Scientist: A tryptophan sits among the greasy side chains of a helix in our target, a SnoaL-like domain-containing protein, and a two-helix minibinder of 73 residues is modelled against it.

The target sequence is MEVPNRTGNYQFKKRLNFSLTTIIYSWLFFIMSKYLEQIAINWFEAFNTKDLERLLALYHNEAKHFSPKLKLRQPETNGLISGKEAMRIWWQDAFDRLPSLHYKVTSITANSDRVFMEYIRQVNNEEDMHIAEVLEIKDNQIIFSRVYHG

The starting binder is DSDDEDKSIISNAKFLIMLKFEKKKMKKLLKKLKDPDSEEAKLLRKPIKFVKKLQKRTMKSLMKLIKRKAKKK

The predicted pose of the binder on its target:
Amino acid sequence: MEVPNRTGNYQFKKRLNFSLTTIIYSWLFFIMSKYLEQIAINWFEAFNTKDLERLLALYHNEAKHFSPKLKLRQPETNGLISGKEAMRIWWQDAFDRLPSLHYKVTSITANSDRVFMEYIRQVNNEEDMHIAEVLEIKDNQIIFSRVYHG
Amino acid sequence: DSDDEDKSIISNAKFLIMLKFEKKKMKKLLKKLKDPDSEEAKLLRKPIKFVKKLQKRTMKSLMKLIKRKAKKK
Repeated sequence: MEVPNRTGNYQFKKRLNFSLTTIIYSWLFFIMSKYLEQIAINWFEAFNTKDLERLLALYHNEAKHFSPKLKLRQPETNGLISGKEAMRIWWQDAFDRLPSLHYKVTSITANSDRVFMEYIRQVNNEEDMHIAEVLEIKDNQIIFSRVYHG
Repeated sequence: DSDDEDKSIISNAKFLIMLKFEKKKMKKLLKKLKDPDSEEAKLLRKPIKFVKKLQKRTMKSLMKLIKRKAKKK
């Protein structure tokens, strides 16, 4: 039986249980955010080495991809494609057309289900472009990637 | 570029090491709880299970990278 102030002892015991629960969930979020950062690192490495199959392996089979460049080059898509086959065709075309294409990472920010990547698109003889891209992650796979031009 | 492949291999390996250290810390805490059936022990097993899952996925990715690098020879 708690002998001191019942309200004070109840709050103390409740704080201990809350603290352990908070620590465990913070641990889960920390691990998840670090995993999402690693997905982004792997994404850039696959992209910059033009390793299309390793890039696609990060994606869910039914994932979606949005890009302003897609909107311009494939107007019928209105910038949005679905599925790995459409993404394979899209990125293969980009790699074939732009052998010097390179994404220089400037920032990676992740929470438990999204990573926000900032980078500079570099192509020989073209002006640098500042780009942001969001990867939505579900079940450890990218389900939607969206590109925004600055 | 073989340099970028090496960077990715190193990055995935560093992540595996981090997961190992975090899991070790979690298991130390679980051992300190003494009662394996306590609510705290049950709750702590969740992040341990999650880390094991991530280790498996990351190892699979790492092995693919190593296998790809070996094929280039």

Colleague: Every structure and binding effect here comes from computation, not measurement. Mutations are always in the binder, and each mutant is compared with the parent sequence, the best design so far.

Scientist: What does E22N+E40F+R57L do?

Colleague: Predicted affinity falls sharply. Asn22 keeps the hydrogen bond to target Trp27 but leaves Phe30, while Phe40 adds target Ile24. Leu57 cannot make arginine's hydrogen bonds to target Tyr35 and the Asn140 backbone. No mutation can be blamed separately, and the parent sequence stays.

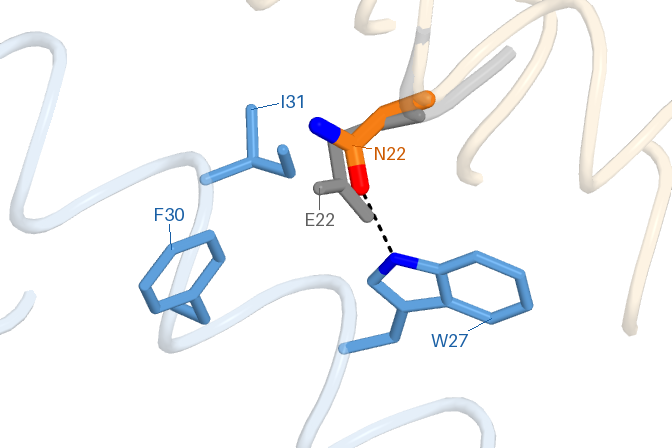
E22N beside target Trp27, Phe30 and Ile31, with the old side chain gray, the new one orange and target residues blue. Throughout, dashed lines are the polar contacts of just the one model drawn; some don't hold up in repeat predictions, and the text doesn't count them.

Scientist: And L19F+E22L+K53I?

Colleague: It is expected to be a weaker binder. Phe19 adds target Tyr35, Leu22 trades its hydrogen bond to target Trp27 for packing, and Ile53 makes no lasting contact. The binder shifts and its Asn12 loses a hydrogen bond to target Asn42, so the added packing may not repay the polar losses.

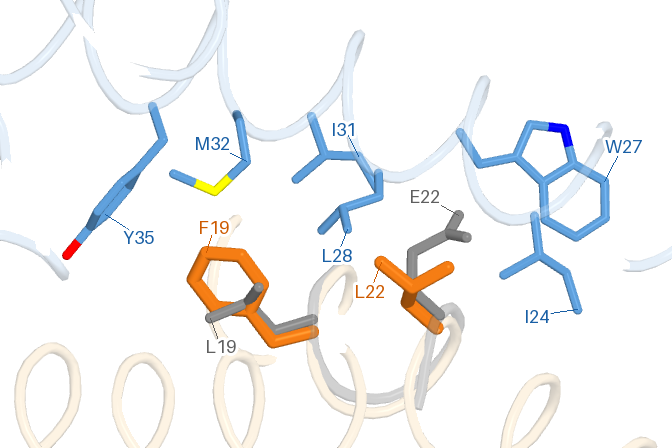
E22L and L19F near target Trp27, Ile31 and Tyr35, with the old binder laid onto the new pose.

Scientist: How about S11L+F15L?

Colleague: Computed binding goes down a long way. Leu11 still touches target Ile41 but lacks the hydroxyl that bonds to Gln38. Leu15 keeps target Tyr35 and Gln38 but misses Lys34. Either loss could matter.

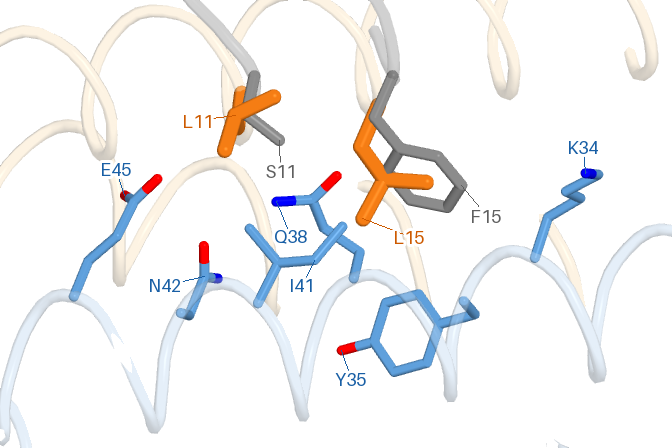
F15L and S11L with target Lys34, Tyr35, Gln38 and Ile41.

Scientist: What happens with E22L+F50H?

Colleague: It scores far below the parent sequence, with no reliable placement on the target. Phe50 normally rests against target Leu28, Ile31 and Met32, a greasy patch that probably suits polar histidine less well. Leucine also cannot hydrogen-bond to target Trp27.

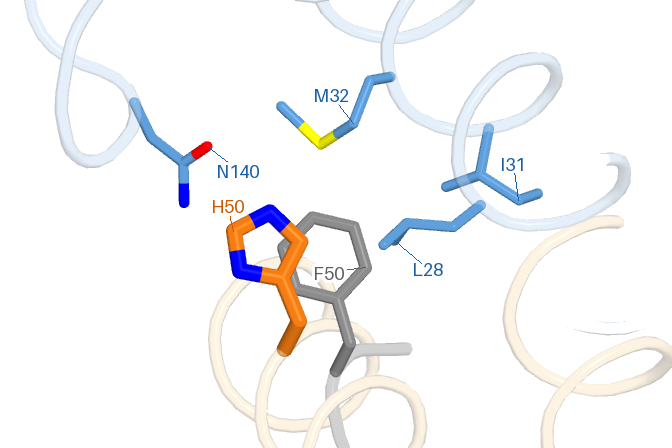
F50H with target Leu28, Ile31, Met32 and Asn140.

Scientist: And F15D+L44Q+L65E?

Colleague: These are expected to hurt badly. The original side chains lie against the target around Tyr35, Ile24 and Arg54, respectively. Making all three polar plausibly removes packing, though the mutant's position is too uncertain to show it.

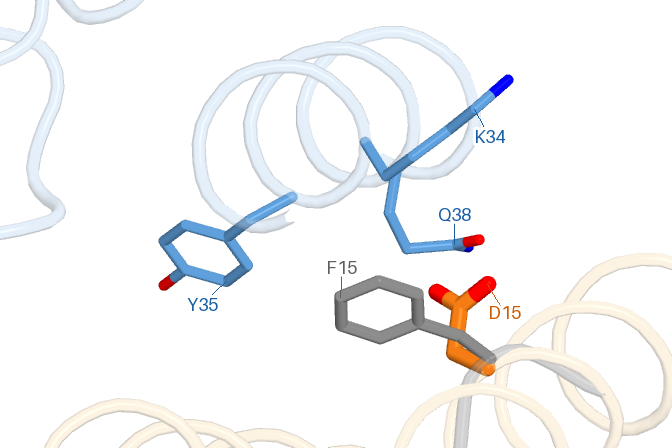
F15D near target Lys34, Tyr35 and Gln38, with the mutant laid onto the earlier pose.

Scientist: Where does S11L+F15T+L43V land?

Colleague: Far below the parent sequence in predicted affinity, and without a trustworthy pose. Leu11 cannot keep the hydrogen bond to target Gln38, and the shorter Thr15 and Val43 may fall short of the target surfaces around Tyr35 and Thr21.

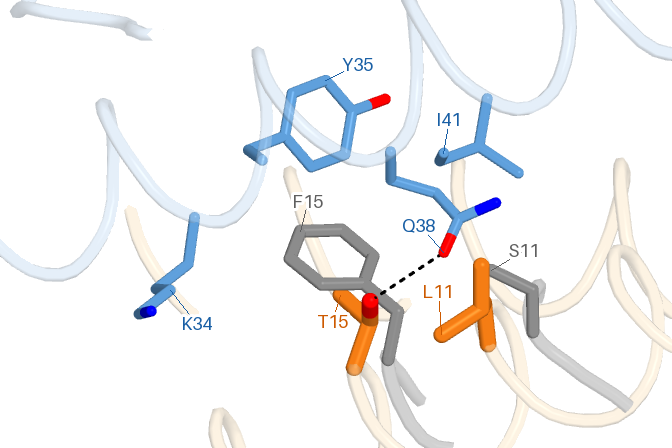
F15T and S11L with target Lys34, Tyr35, Gln38 and Ile41.

Scientist: What about K25R+V51S+R57A+R68K?

Colleague: Computed binding goes down. Positions 25, 51 and 57 let go of the target at Trp27, Ile31, Tyr35 and Asn140. Lys68 keeps the salt bridge to target Asp51 and adds bonds to Glu45 and Thr49, though it nears the target's positive Arg54. Those gains apparently fail to compensate.

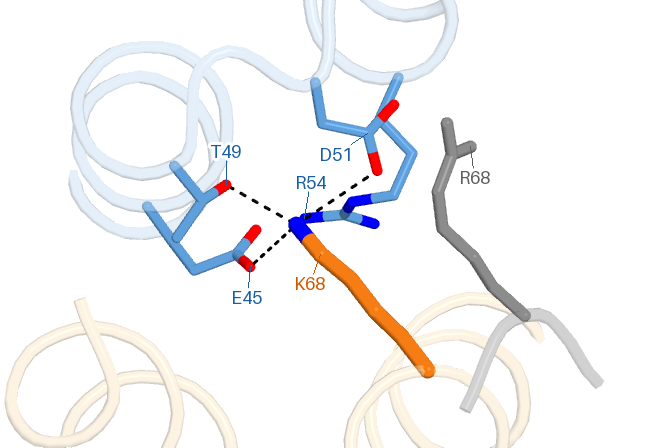
R68K among target Glu45, Thr49, Asp51 and Arg54.

Scientist: And D4N+E5A+L44E+R68Q?

Colleague: Predicted affinity falls steeply. Asn4 settles against target Thr49 and Ala5 has no steady partner. The likelier costs are Glu44, which abandons leucine's contact with target Ile24, and neutral Gln68, which reduces the salt bridge with target Asp51 to a hydrogen bond.

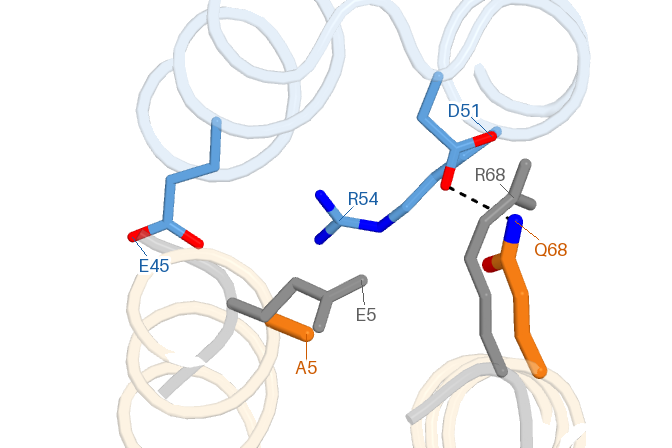
R68Q and E5A with target Glu45, Asp51 and Arg54.

Scientist: How does L29V+L43Y+L54F fare?

Colleague: It scores below the parent sequence. Val29 meets target Trp27, and Phe54 spreads from target Tyr35 onto Ile31, Met32 and Asn140. However, Tyr43 loses target Thr21 and binder Phe50 loses target Ile31. The contacts do not clearly explain the decline.

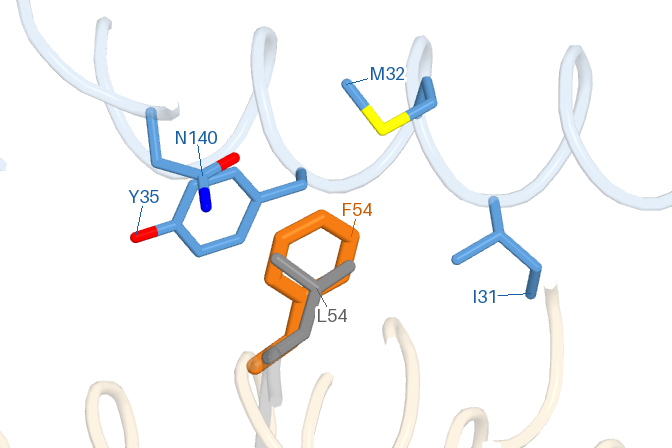
L54F with target Ile31, Met32, Tyr35 and Asn140.

Scientist: What of D4N+S8D+M18S+R57P?

Colleague: It is expected to be a much weaker binder, and its placement is unresolved. Asp8 could repel target Glu45, Ser18 is probably too small to replace methionine against target Ile31 and Lys34, and Pro57 may disrupt the binder's second helix.

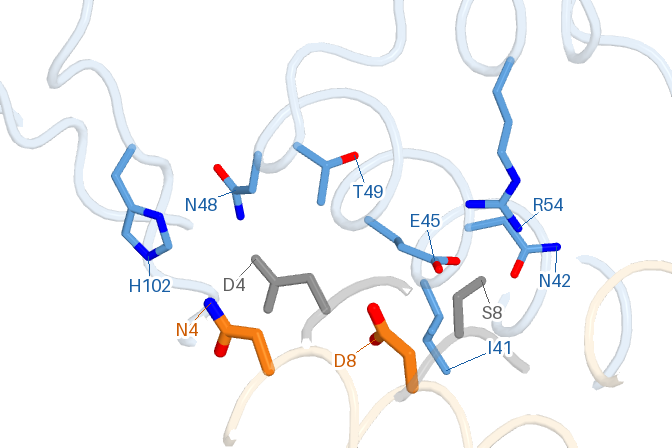
S8D and D4N near target Asn42, Glu45, Asn48 and Thr49.

Scientist: And F15L+M18D+E22L+V51I?

Colleague: Computed binding goes down heavily, again with no dependable pose. Asp18 puts a charge where methionine covers target Ile31, and Leu22 forfeits the bond to target Trp27. Both are plausible costs, inseparable here from the other two mutations.

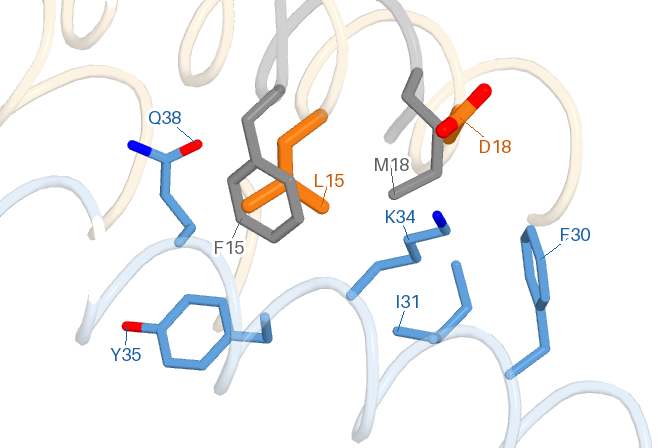
F15L and M18D near target Phe30, Ile31, Lys34 and Tyr35.

Scientist: What does M18F+R68K do?

Colleague: Predicted affinity rises, and this becomes the parent sequence. Phe18 keeps target Ile31 and Lys34 and adds Phe30, which binder Glu22 stops touching. Lys68 preserves the salt bridge to target Asp51. Packing one aromatic ring against another is a likely benefit, although neither mutation appears alone.

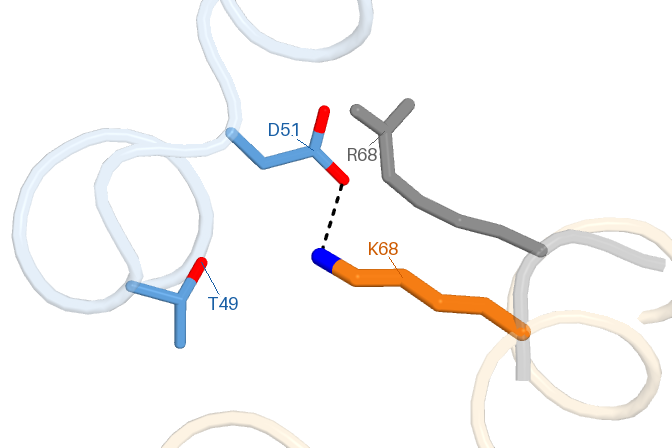
R68K with target Thr49 and Asp51.

Scientist: On that background, what about F15M+E22N+L44I+S61T?

Colleague: It is expected to be a stronger binder, so all four carry forward. Flexible Met15 holds the same target residues as phenylalanine: Lys34, Tyr35 and Gln38. Asn22 retains the hydrogen bond to target Trp27, while Ile44 and Thr61 only graze the target. Some packing disappears elsewhere, so the contacts leave the gain unexplained.

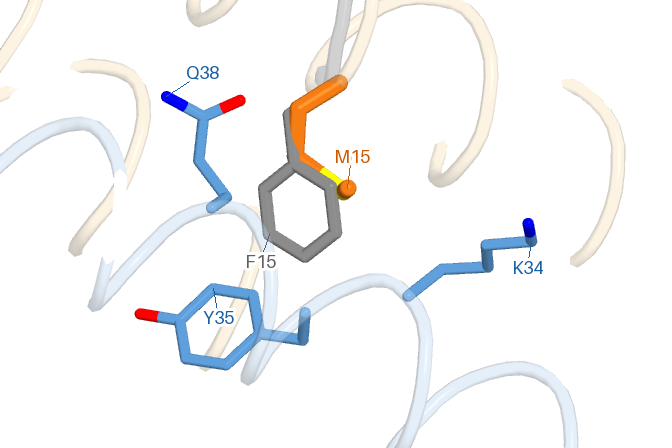
F15M with target Lys34, Tyr35 and Gln38.

Scientist: And S8G+P47E+T61V+L65A?

Colleague: Computed binding is essentially unchanged, and the parent sequence stays. Gly8 and Ala65 nearly lose target Glu45 and Arg54, respectively, and Val61 remains marginal. Glu47 touches target Ile24 as well as Leu28, so gains and losses may cancel.

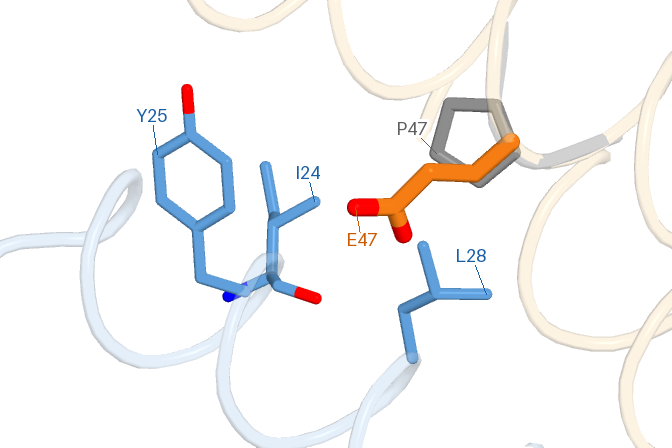
P47E with target Ile24, Tyr25 and Leu28.

Scientist: How does F18Q+K64A compare?

Colleague: It scores far below the parent sequence. Gln18 gives up the ring's packing on target Phe30 and Ile31 and only brushes Lys34. Binder Asn22 also loses its bond to target Trp27. Position 64 hardly meets the target either way, which points to the lost phenylalanine.

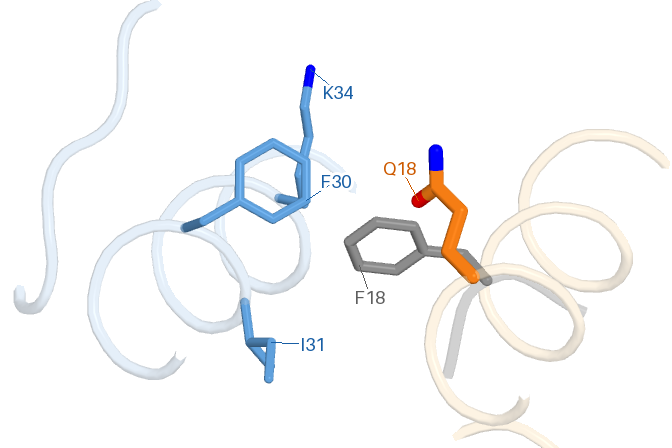
F18Q with target Phe30, Ile31 and Lys34.

Scientist: What about F18I+P47A+L54Y+T58G?

Colleague: Together they are expected to hurt greatly. Ile18 scarcely reaches target Ile31, and Ala47 draws back from target Leu28. Tyr54 swaps target Asn140 for Met32, while Gly58 may loosen its helix. Hydrophobicity alone seems insufficient at position 18.

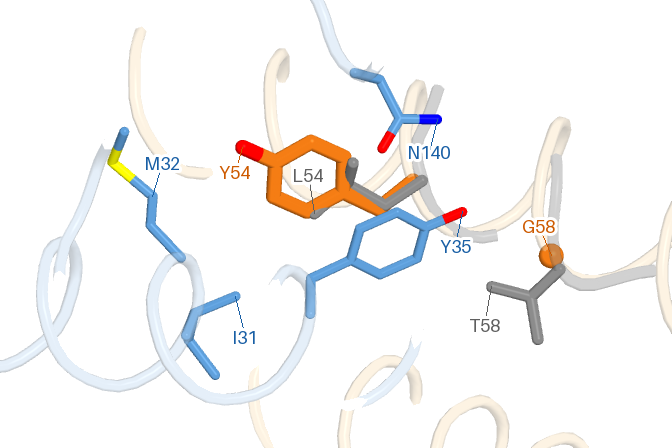
L54Y and T58G with target Ile31, Met32, Tyr35 and Asn140.

Scientist: And K25I+T61K?

Colleague: Predicted affinity falls a great deal. Ile25 still lies on target Trp27, and position 61 stays peripheral. But binder Lys68 loses its bonds to target Glu45 and Thr49, and binder Leu43 leaves target Thr21, so the cost may be indirect.

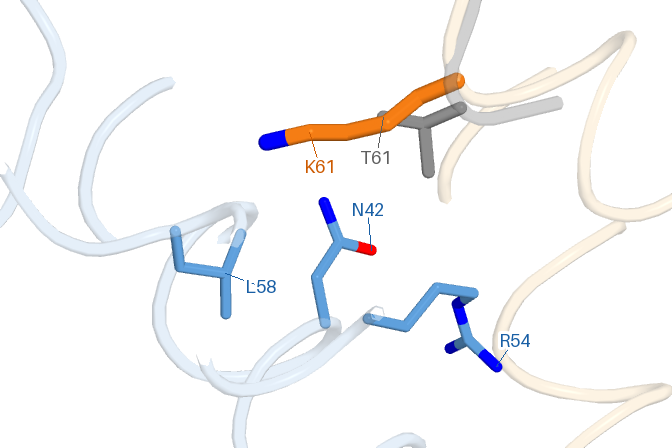
T61K with target Asn42, Arg54 and Leu58.

Scientist: What happens with M26L+F50I+R57N?

Colleague: Computed binding goes up, making this the parent sequence. Leu26 keeps target Trp27, Ile50 moves from target Met32 and Asn140 to Leu28, and binder Pro47 gains target Ile24. The aliphatic side chains may fit this greasy stretch better. Asn57 drops the hydrogen bond to target Asn140's backbone, so that bond appears dispensable.

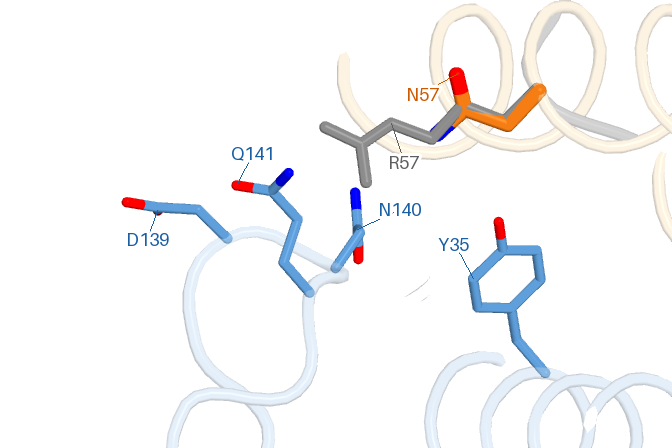
R57N with target Tyr35, Asp139, Asn140 and Gln141.

Scientist: And S11G+M15G+L43F+L54F?

Colleague: It is expected to be a far weaker binder. Both new rings broaden their contacts, with Phe43 adding target Leu16, Ile24 and Tyr25. Yet the glycines give up the hydrogen bond to target Gln38 and the packing around it, and may destabilize the binder's first helix.

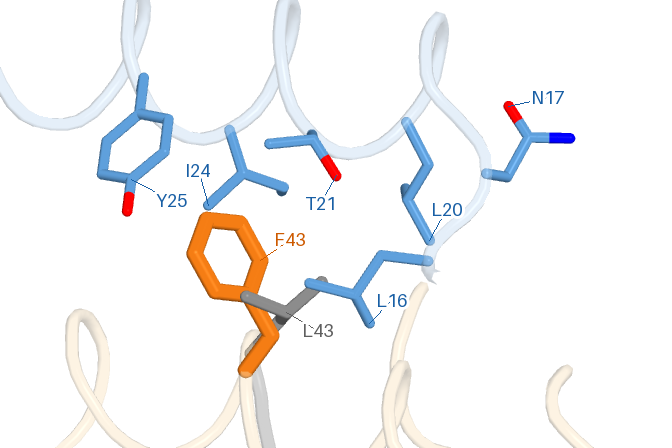
L43F near target Leu16, Leu20, Thr21, Ile24 and Tyr25.

Scientist: Which design comes out best overall?

Colleague: The one carrying F15M+M18F+E22N+M26L+L44I+F50I+R57N+S61T+R68K, whose predicted affinity is far above the starting binder's.

Its sequence is DSDDEDKSIISNAKMLIFLKFNKKKLKKLLKKLKDPDSEEAKLIRKPIKIVKKLQKNTMKTLMKLIKKKAKKK

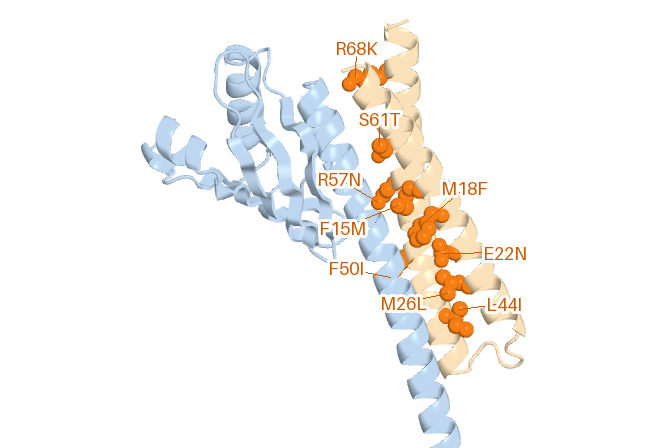
The final complex, with the target pale blue, the binder pale orange and side chains that differ from the start as orange spheres.

Scientist: So what does this target want from a binder?

Colleague: The predictions favor hydrophobic cover along the target helix, with polar partners at particular spots. On the binder's first helix, that means phenylalanine at 18 against target Phe30, Ile31 and Lys34, and methionine or phenylalanine at 15 against target Lys34, Tyr35 and Gln38. Binder Ser11 and Asn12 supply hydrogen bonds to target Gln38 and Asn42. Target Trp27 suits a hydrogen-bond acceptor at binder position 22, with leucine or methionine at 26.

On the second helix, they favor aliphatic residues at 43, 44, 50, 51 and 54, following the target from Leu20 to Tyr35, and a positive charge at 68 near target Glu45 and Asp51.

They disfavor small or polar replacements at 15 and 18, leucine at 11 or 22, and extra aromatic bulk that comes with losses elsewhere. Because the mutations come in groups, each single-position preference remains an inference.